Substitutions in a minibinder against a bacterial ParE-like toxin domain

This site on a bacterial ParE-like toxin domain-containing protein posed a mixed chemical problem: helices with greasy side chains interspersed among charged ones, next to a strand with backbone groups available for hydrogen bonding. A 66-residue minibinder had to accommodate both surfaces. All structures and outcomes here were computed, so every effect on binding is a prediction, not a measurement.

Target sequence: MKIRRSASFFKDYKNLPAQIQIRADKQLLSLVENPKHPSLRIKKLRGTDIFEIRVTQGYRLTFKIEKEFLILRRIGTHDLLKQEGRR

Starting binder: MEEDEEVEAEVDKKAVRILKKLVKKVEKEAEENGPNSEMYKYLFFLLEIGIRYLFFGEPDPEEEEQ

Here is the predicted structure of the unmutated complex.
């Protein structure tokens, strides 16, 4: 499996509080190892090809899957990512 | 939209396993000695480097230091 990430995702990641960043690391590692891992709480955003996983109660991570690529899109608070579905 | 430059990286499963162990060490250090521990800061730094390498295709380590 190959990973792609946007510049926006890297910027989002760098701006996370340290504690959230560690949890994001944990979830990212789980995602690439086993996308069916129950702690991820993966779901598809309605009307899009974008998936969301839980990082913490208040933080989410979004990504897309295209062929053999997992494309990391955004990471941030739940409210911030509500705009993600608009593209 | 132009800001969404994509970087591709091949997932190294051995690196994933190593970094999962490092995450546990970071969590344990923070729990036992707090996030201001020098050991915590060191482990967190190593974790960040590894994650950047694995997921972000760290082609420019200078960006972090600059």
């Amino acid at each position: 499996m190959k990973i792609r990430r946007s510049a926006s995702f890297f910027k989002d990641y760098k701006n996370l509080p340290a504690q959230i960043q560690i949890r994001a690391d944990k979830q990212l590692l789980s995602l690439v190892e086993n996308p069916k891992h129950p702690s991820l709480r993966i779901k598809k955003l309605r009307g899009t090809d974008i998936f969301e996983i839980r990082v913490t109660q208040g933080y989410r991570l979004t990504f897309k899957i295209e062929k053999e690529f997992l494309i990391l899109r955004r990471i941030g608070t739940h409210d911030l990512l509500k705009q993600e579905g608009r593209r | 939209m132009e800001e969404d430059e994509e970087v591709e990286a091949e997932v190294d499963k051995k690196a994933v396993r190593i970094l999962k162990k490092l995450v546990k060490k970071v969590e344990k250090e923070a729990e036992e000695n707090g996030p201001n521990s020098e050991m915590y800061k060191y482990l967190f730094f190593l974790l960040e480097i590894g994650i950047r390498y694995l997921f972000f295709g760290e082609p420019d380590p200078e960006e972090e230091e600059q």

At the start, the binder's first helix and following loop ran along the target's N-terminal strand, while its second and third helices lay against the target's helices. Each candidate was made from, and compared with, the best design so far. Residues belong to the binder unless identified as the target's.

1. Valine in place of Leu47 and tyrosine in place of Ile51 ranked far lower. Both original third-helix residues had rested against target Asp25, with Ile51 also reaching target Tyr13 and Leu29. The candidate had no reliable docked position. Tyrosine may have been too bulky there, though the shorter valine could also have contributed.

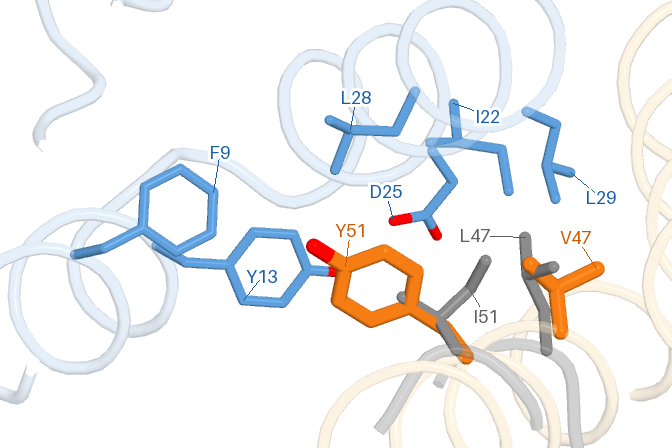
Tyrosine at 51 and valine at 47 near target Tyr13, Asp25 and Leu29, with old side chains gray, new ones orange and target residues blue. Throughout, dashed lines are the polar contacts of just the one model drawn; only those that persist from model to model count as bonds in the text.

2. With phenylalanine in place of Leu54 and tyrosine in place of Phe56, binding was less likely, by the model. Phe54 gained packing against target Leu29 and Val32. However, Phe56 had contacted target Arg5, Phe9, Phe10 and Tyr13, whereas Tyr56 only grazed target Phe10. The added hydroxyl may have suited that aromatic patch poorly.

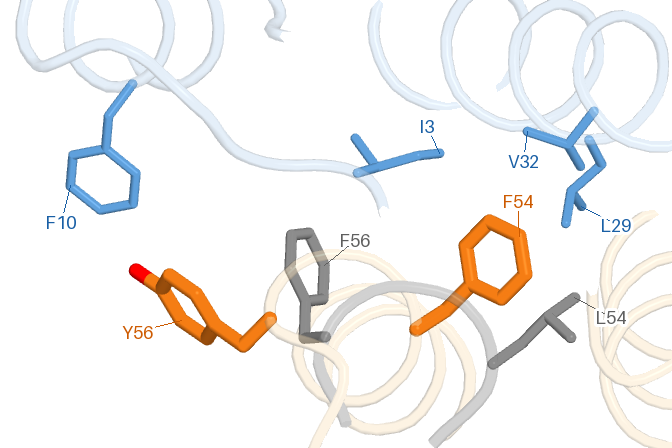
Tyrosine at 56 and phenylalanine at 54 near target Phe10, Leu29 and Val32, with the old binder overlaid on the new pose.

3. Methionine in place of Glu5, tyrosine in place of Val16, histidine in place of Arg52 and aspartate in place of Phe56 ranked far lower. No dependable complex emerged. Putting a carboxylate against the target's aromatic patch was a plausible cause, as was crowding where Val16 had met target Leu29 and Val32.

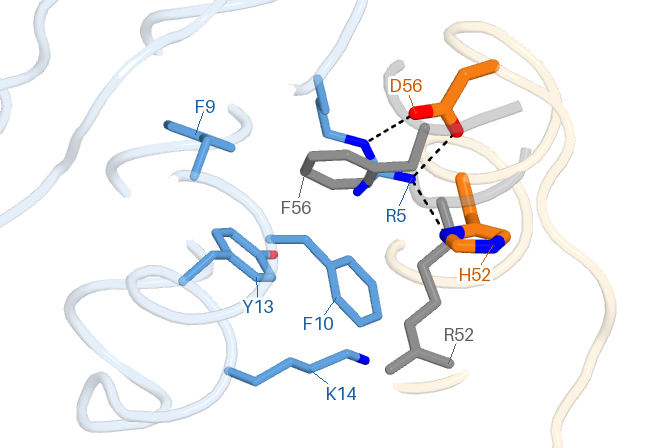
Aspartate at 56 and histidine at 52 beside target Phe9, Phe10, Tyr13 and Lys14.

4. A candidate with aspartate in place of Glu5, proline in place of Glu10, tryptophan in place of Phe44 and leucine in place of Glu48 ranked lower. Trp44 still met target Ala18 and Ile22, and Leu48 traded a hydrogen bond to target Gln21 for contact with target Tyr13. Backbone bonds from positions 5 and 7 disappeared, perhaps because proline constrained the loop running along the target's strand.

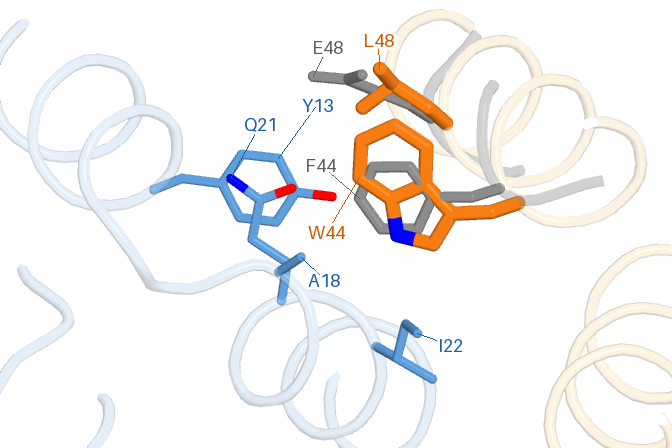
Tryptophan at 44 and leucine at 48 with target Tyr13, Ala18, Gln21 and Ile22.

5. Tryptophan in place of Glu6, histidine in place of Lys20, aspartate in place of Tyr40 and asparagine in place of Ile51 made binding far less likely, by the model. Glu6 and Lys20 had formed salt bridges with target Arg4 and Glu33, and Tyr40 had covered target Ile22. The binder could no longer be placed with confidence, possibly because charge pairs and nonpolar surface were removed together.

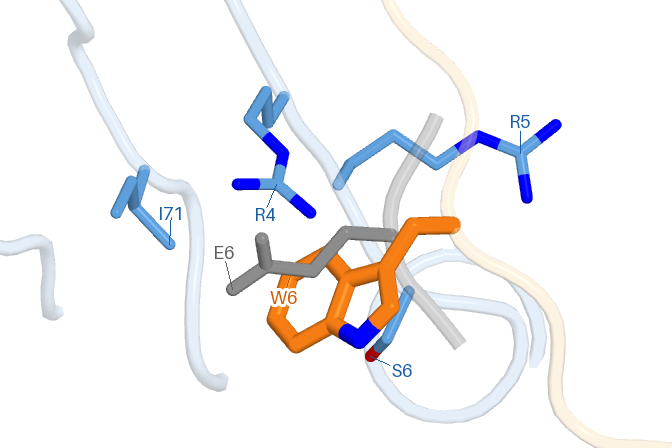
Tryptophan at 6 near target Arg4, Arg5, Ser6 and Ile71.

6. Glutamate in place of Lys13 and glutamine in place of Glu63 left the ranking about the same. Lys13, in the second helix, had only brushed target Val32 and Glu33, and neither tail residue at 63 held a lasting contact. Glu48's hydrogen bond to target Gln21 vanished at no evident cost. The starting binder remained the best design so far.

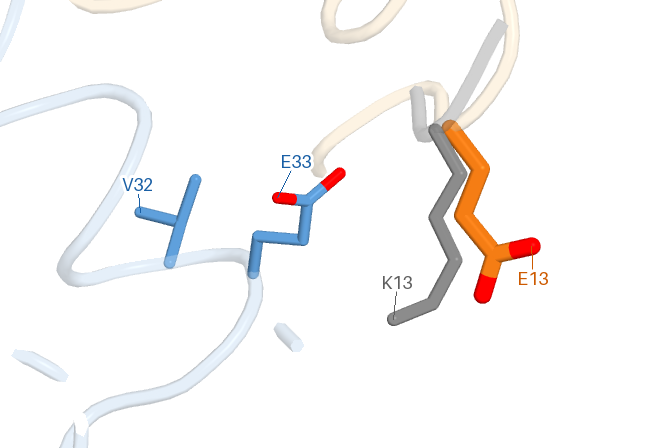
Glutamate at 13 beside target Val32 and Glu33.

7. Lysine in place of Glu8, leucine in place of Val11, tyrosine in place of Glu27 and leucine in place of Phe55 ranked far lower, with no trustworthy pose. Glu8 had paired with target Lys2 and Arg4, and Glu27 with target Lys26. Phe55 had occupied a hydrophobic patch of target Ile3, Leu28, Leu29 and Val32, partly shared with Val11. Charge repulsion and poorer filling were both plausible causes.

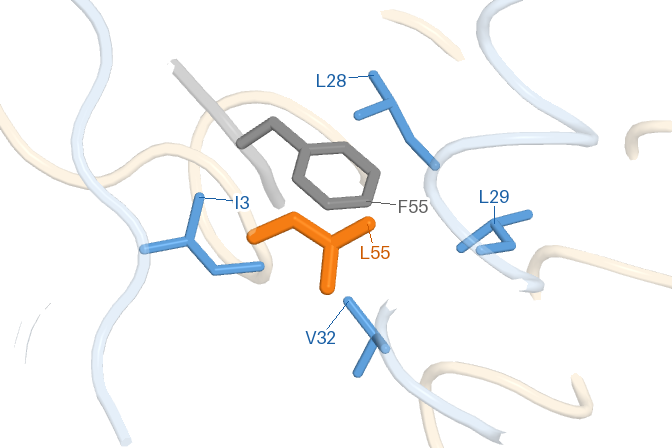
Leucine at 55 among target Ile3, Leu28, Leu29 and Val32.

8. Leucine in place of Asp4 and leucine in place of Ala9 ranked higher. The pose shifted, and position 4 left target Ser6 and Ser8 for target Ile42, Phe51 and Phe63. Ala9 had offered a backbone bond, whereas Leu9 nestled against target Met1, Ile3, Val32 and Leu70. Glu8 and Glu10 now paired with the backbone of target Met1. The added nonpolar burial probably outweighed the loss of Glu6's salt bridge and Val7's backbone bond. Both substitutions were carried forward.

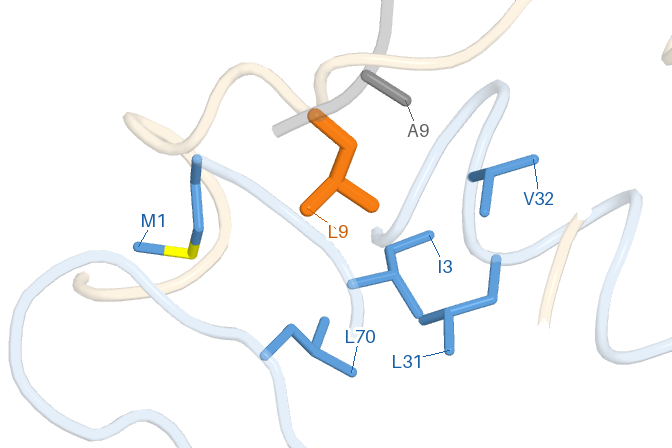
Leucine at 9 near target Met1, Ile3, Val32 and Leu70, with the old binder overlaid on the new pose.

9. With glutamate in place of Tyr53, threonine in place of Glu58, glycine in place of Pro59 and alanine in place of Glu63, the candidate ranked lower. Glu58 had lain against target Arg4 and bonded to the backbone of target Arg5. None of the new residues held a contact, and Leu4 left its hydrophobic patch as the pose moved. A loosened C-terminal tail may have been responsible.

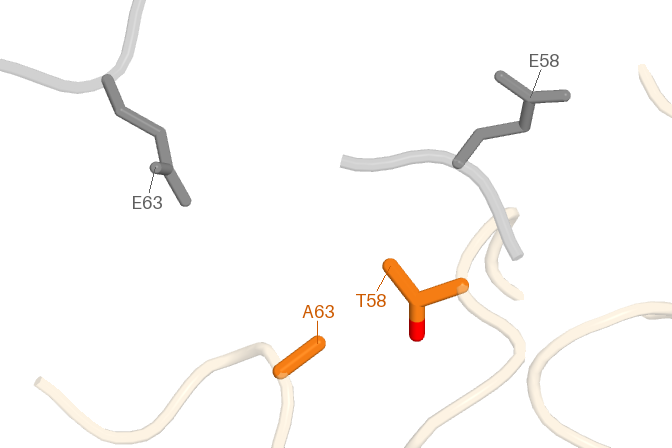
Threonine at 58 and alanine at 63, with the old binder overlaid on the new pose.

10. Methionine in place of Glu10 and arginine in place of Phe55 left the design far less likely to bind, by the model. Glu10 had lain along target Met1 and Lys2, and Phe55's patch by then included target Leu72. No convincing pose was found. The cost of burying arginine's charge among aliphatic side chains was the likelier explanation, although it was not tested alone.

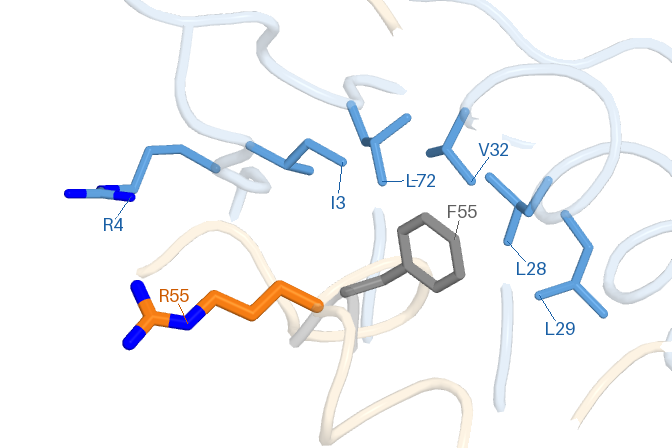
Arginine at 55 near target Ile3, Leu28, Leu29 and Leu72, with the candidate overlaid on the earlier pose.

11. Tyrosine in place of Leu19, leucine in place of Ile51, tyrosine in place of Phe56 and aspartate in place of Glu65 ranked far lower, and docking became uncertain. Leu19 and Ile51 had both pressed on target Leu29, while Glu65 had no stable partner. Reshaping that packing may have compounded a poor fit of tyrosine at 56.

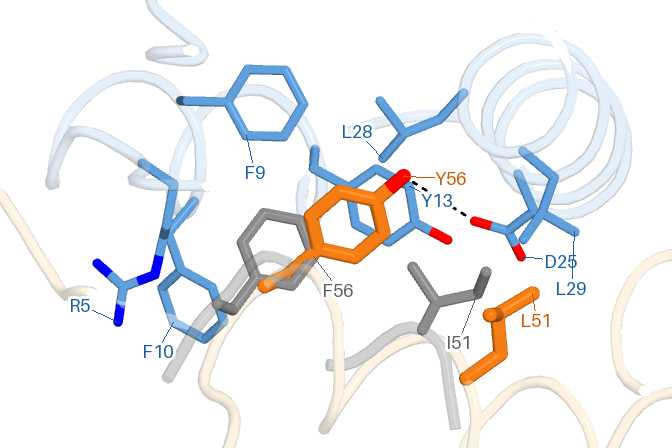
Tyrosine at 56 and leucine at 51 near target Phe9, Phe10, Tyr13 and Leu29.

12. A candidate carrying tryptophan in place of Leu4, glycine in place of Phe55, lysine in place of Glu58 and threonine in place of Glu63 ranked far lower. In a shifted pose, Trp4 and Thr63 found no steady partner, Lys58 lost the backbone bond to target Arg5, and Gly55 merely skimmed target Ile3. Vacating two hydrophobic patches probably explained much of the drop.

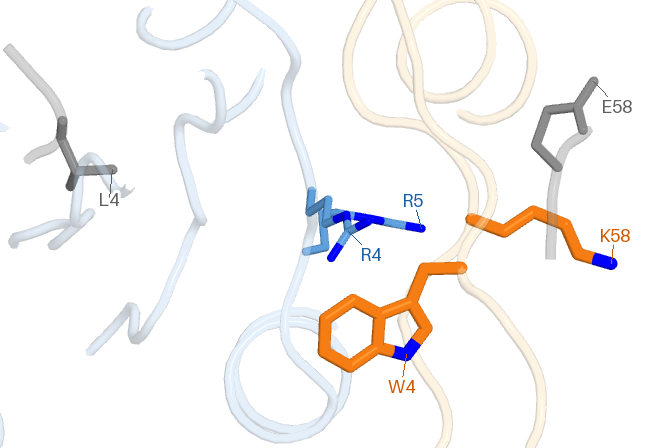
Tryptophan at 4 and lysine at 58 with target Arg4 and Arg5, the old binder overlaid on the new pose.

13. Methionine in place of Lys20 and lysine in place of Glu48 made binding less likely, by the model. Lys48 hydrogen-bonded to target Tyr13 and Gln21 and paired with target Asp25. Met20 kept contact with target Leu29 but could not form the salt bridge to target Glu33, and Leu4 slipped off its patch as the pose changed. The new polar contacts apparently did not repay those losses.

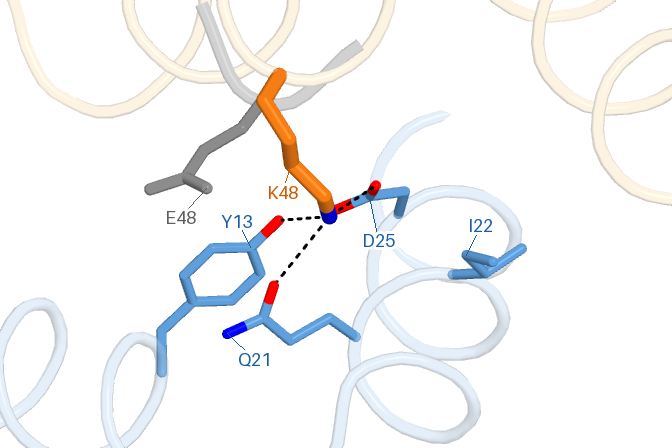
Lysine at 48 beside target Tyr13, Gln21 and Asp25.

14. Glutamine in place of Lys20, tyrosine in place of Phe44, glutamine in place of Pro61 and alanine in place of Glu62 ranked lower. Gln20 reduced the salt bridge with target Glu33 to a hydrogen bond, and Tyr44 bonded to target Gln21 but left target Ala18. Positions 61 and 62 released target Arg4, Phe69 and Lys67, and Leu4 was again displaced. Any of these losses could have mattered.

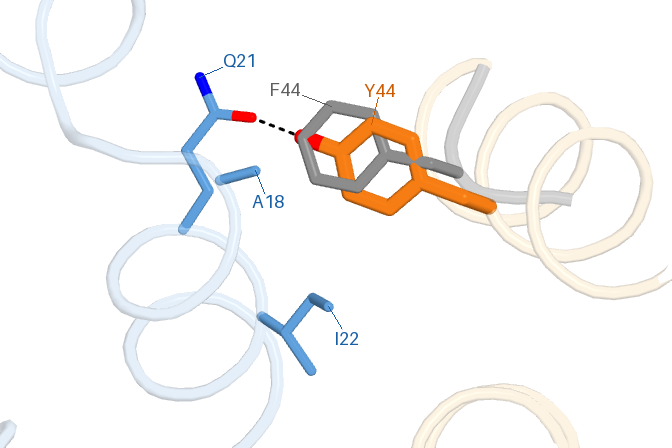
Tyrosine at 44 near target Ala18, Gln21 and Ile22.

15. With threonine in place of Glu58 and aspartate in place of Glu62, the design ranked lower. Thr58 lost target Arg4 and Arg5, and Asp62, equally charged but shorter, lost the salt bridge to target Lys67. The pose moved and Leu4, Glu8 and Leu9 also shed contacts, suggesting that the tail helped seat the binder's N-terminal segment.

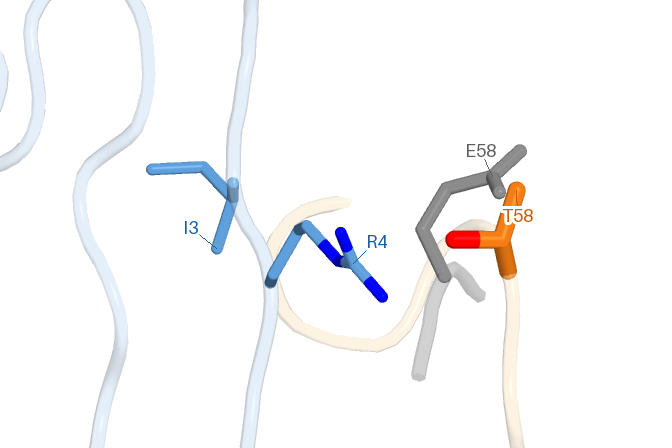
Threonine at 58 beside target Ile3 and Arg4.

16. Asparagine in place of Val23, methionine in place of Glu27, leucine in place of Phe56 and proline in place of Glu65 made the design more likely to bind, by the model. On the second helix, Asn23 added a hydrogen bond to the backbone of target Ile22, and Met27 exchanged a salt bridge for packing along target Ile22, Arg23 and Lys26. Leu56 retained the aromatic patch and the backbone bond to target Arg5, while Pro65 had no lasting contact. Flexible methionine may have suited the aliphatic stems of the basic residues, but no substitution was isolated. All four were carried forward.

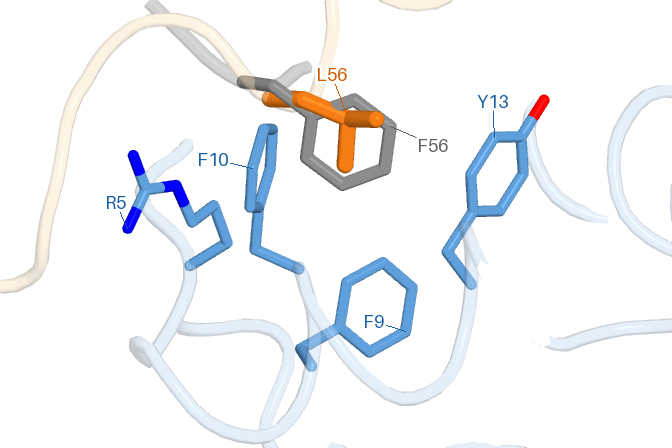
Leucine at 56 with target Arg5, Phe9, Phe10 and Tyr13.

17. Aspartate in place of Leu4 and lysine in place of Glu48 ranked lower. Asp4 returned to target Ser6 and Ser8, the original backbone pairing reappeared, and Met1 lost target Ile42 and Phe51. Lys48 again paired with target Asp25. Abandoning the hydrophobic patch was a likely cost, though Lys48 had accompanied a similar shift in candidate 13 and may have contributed.

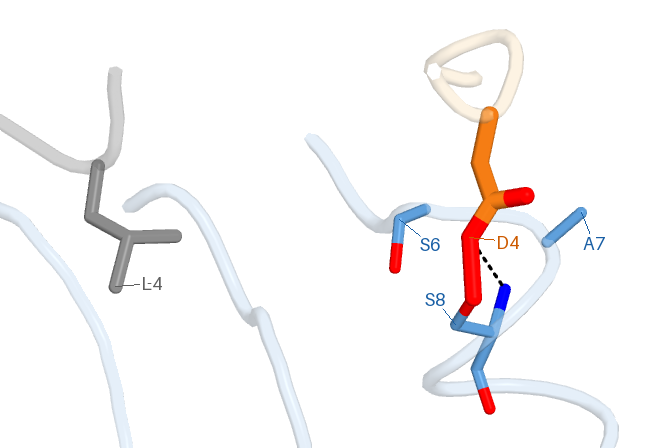
Aspartate at 4 near target Ser6, Ala7 and Ser8, with the old binder overlaid on the new pose.

18. Methionine in place of Phe44 and tyrosine in place of Glu48 ranked about level with the best design so far. Met44 kept target Ile22 but lost target Ala18, while Tyr48 leaned on target Tyr13, where glutamate had scarcely reached target Gln21. Gains and losses seemed to cancel, and neither substitution was kept.

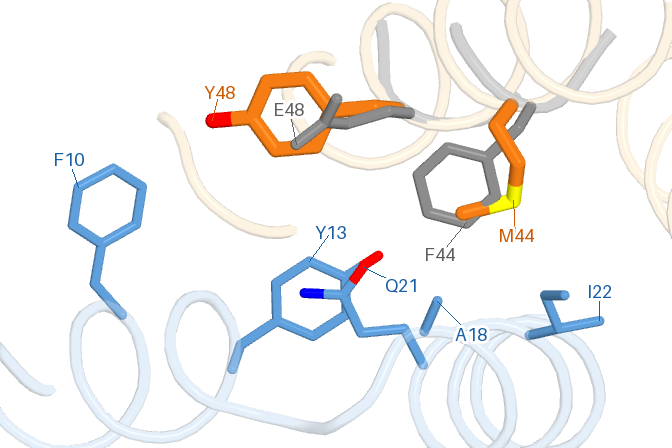
Methionine at 44 and tyrosine at 48 near target Tyr13, Ala18, Gln21 and Ile22.

19. Lysine in place of Arg52 and tyrosine in place of Phe55 ranked far lower. Arg52 had sat near the like charge of target Lys14, whereas Lys52 rested on target Phe10. Tyr55 kept target Ile3, Leu29 and Val32 but lost target Leu28 and Leu72, and Met1 and Glu3 came away from target Phe51. The hydroxyl probably kept the ring from settling into its nonpolar surroundings.

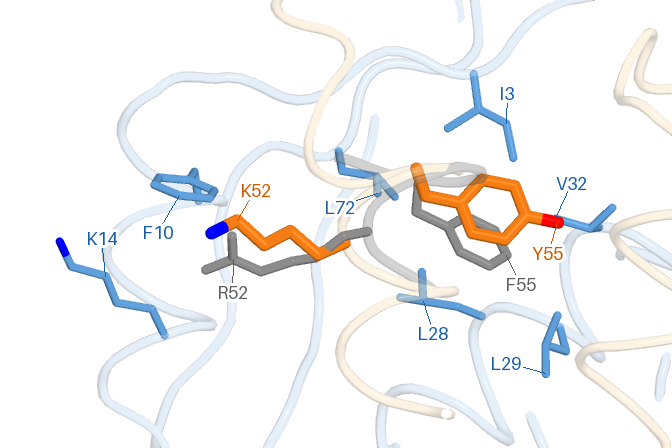
Tyrosine at 55 and lysine at 52 with target Ile3, Phe10, Lys14, Leu28 and Leu72.

Candidate 16 was the best overall, ranking far higher than the start, with a confidently predicted interface. It carried Leu4 and Leu9 from candidate 8, together with Asn23, Met27, Leu56 and Pro65.

Final binder: MEELEEVELEVDKKAVRILKKLNKKVMKEAEENGPNSEMYKYLFFLLEIGIRYLFLGEPDPEEEPQ

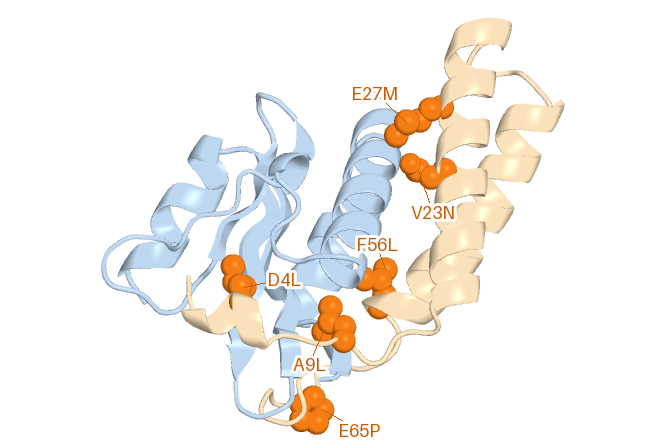
The final complex, with the target pale blue, the binder pale orange and side chains that differ from the start as orange spheres.

The predictions favored nonpolar anchors on the third helix. Phe55 covered target Ile3, Leu28, Leu29, Val32 and Leu72, and Ile51 met target Tyr13, Asp25 and Leu29. Every candidate that changed either ranked far lower, although always with other substitutions present. At 56, against the target's aromatic patch, they favored leucine or phenylalanine over tyrosine or aspartate.

They also favored the leucine pair at 4 and 9, which reached hydrophobic surface around target Phe51 and Leu70, and, as part of a group, Asn23 and Met27 near target Ile22 and Lys26. Lys20, Glu58 and Glu62 appeared worth keeping for their polar contacts, whereas positions 44 and 48 tolerated methionine and tyrosine together. The predictions argued against charge or hydroxyl groups at 55 and 56, a smaller side chain at 55, reshaping position 51, and accepting new polar contacts at the price of pulling Leu4 from its patch.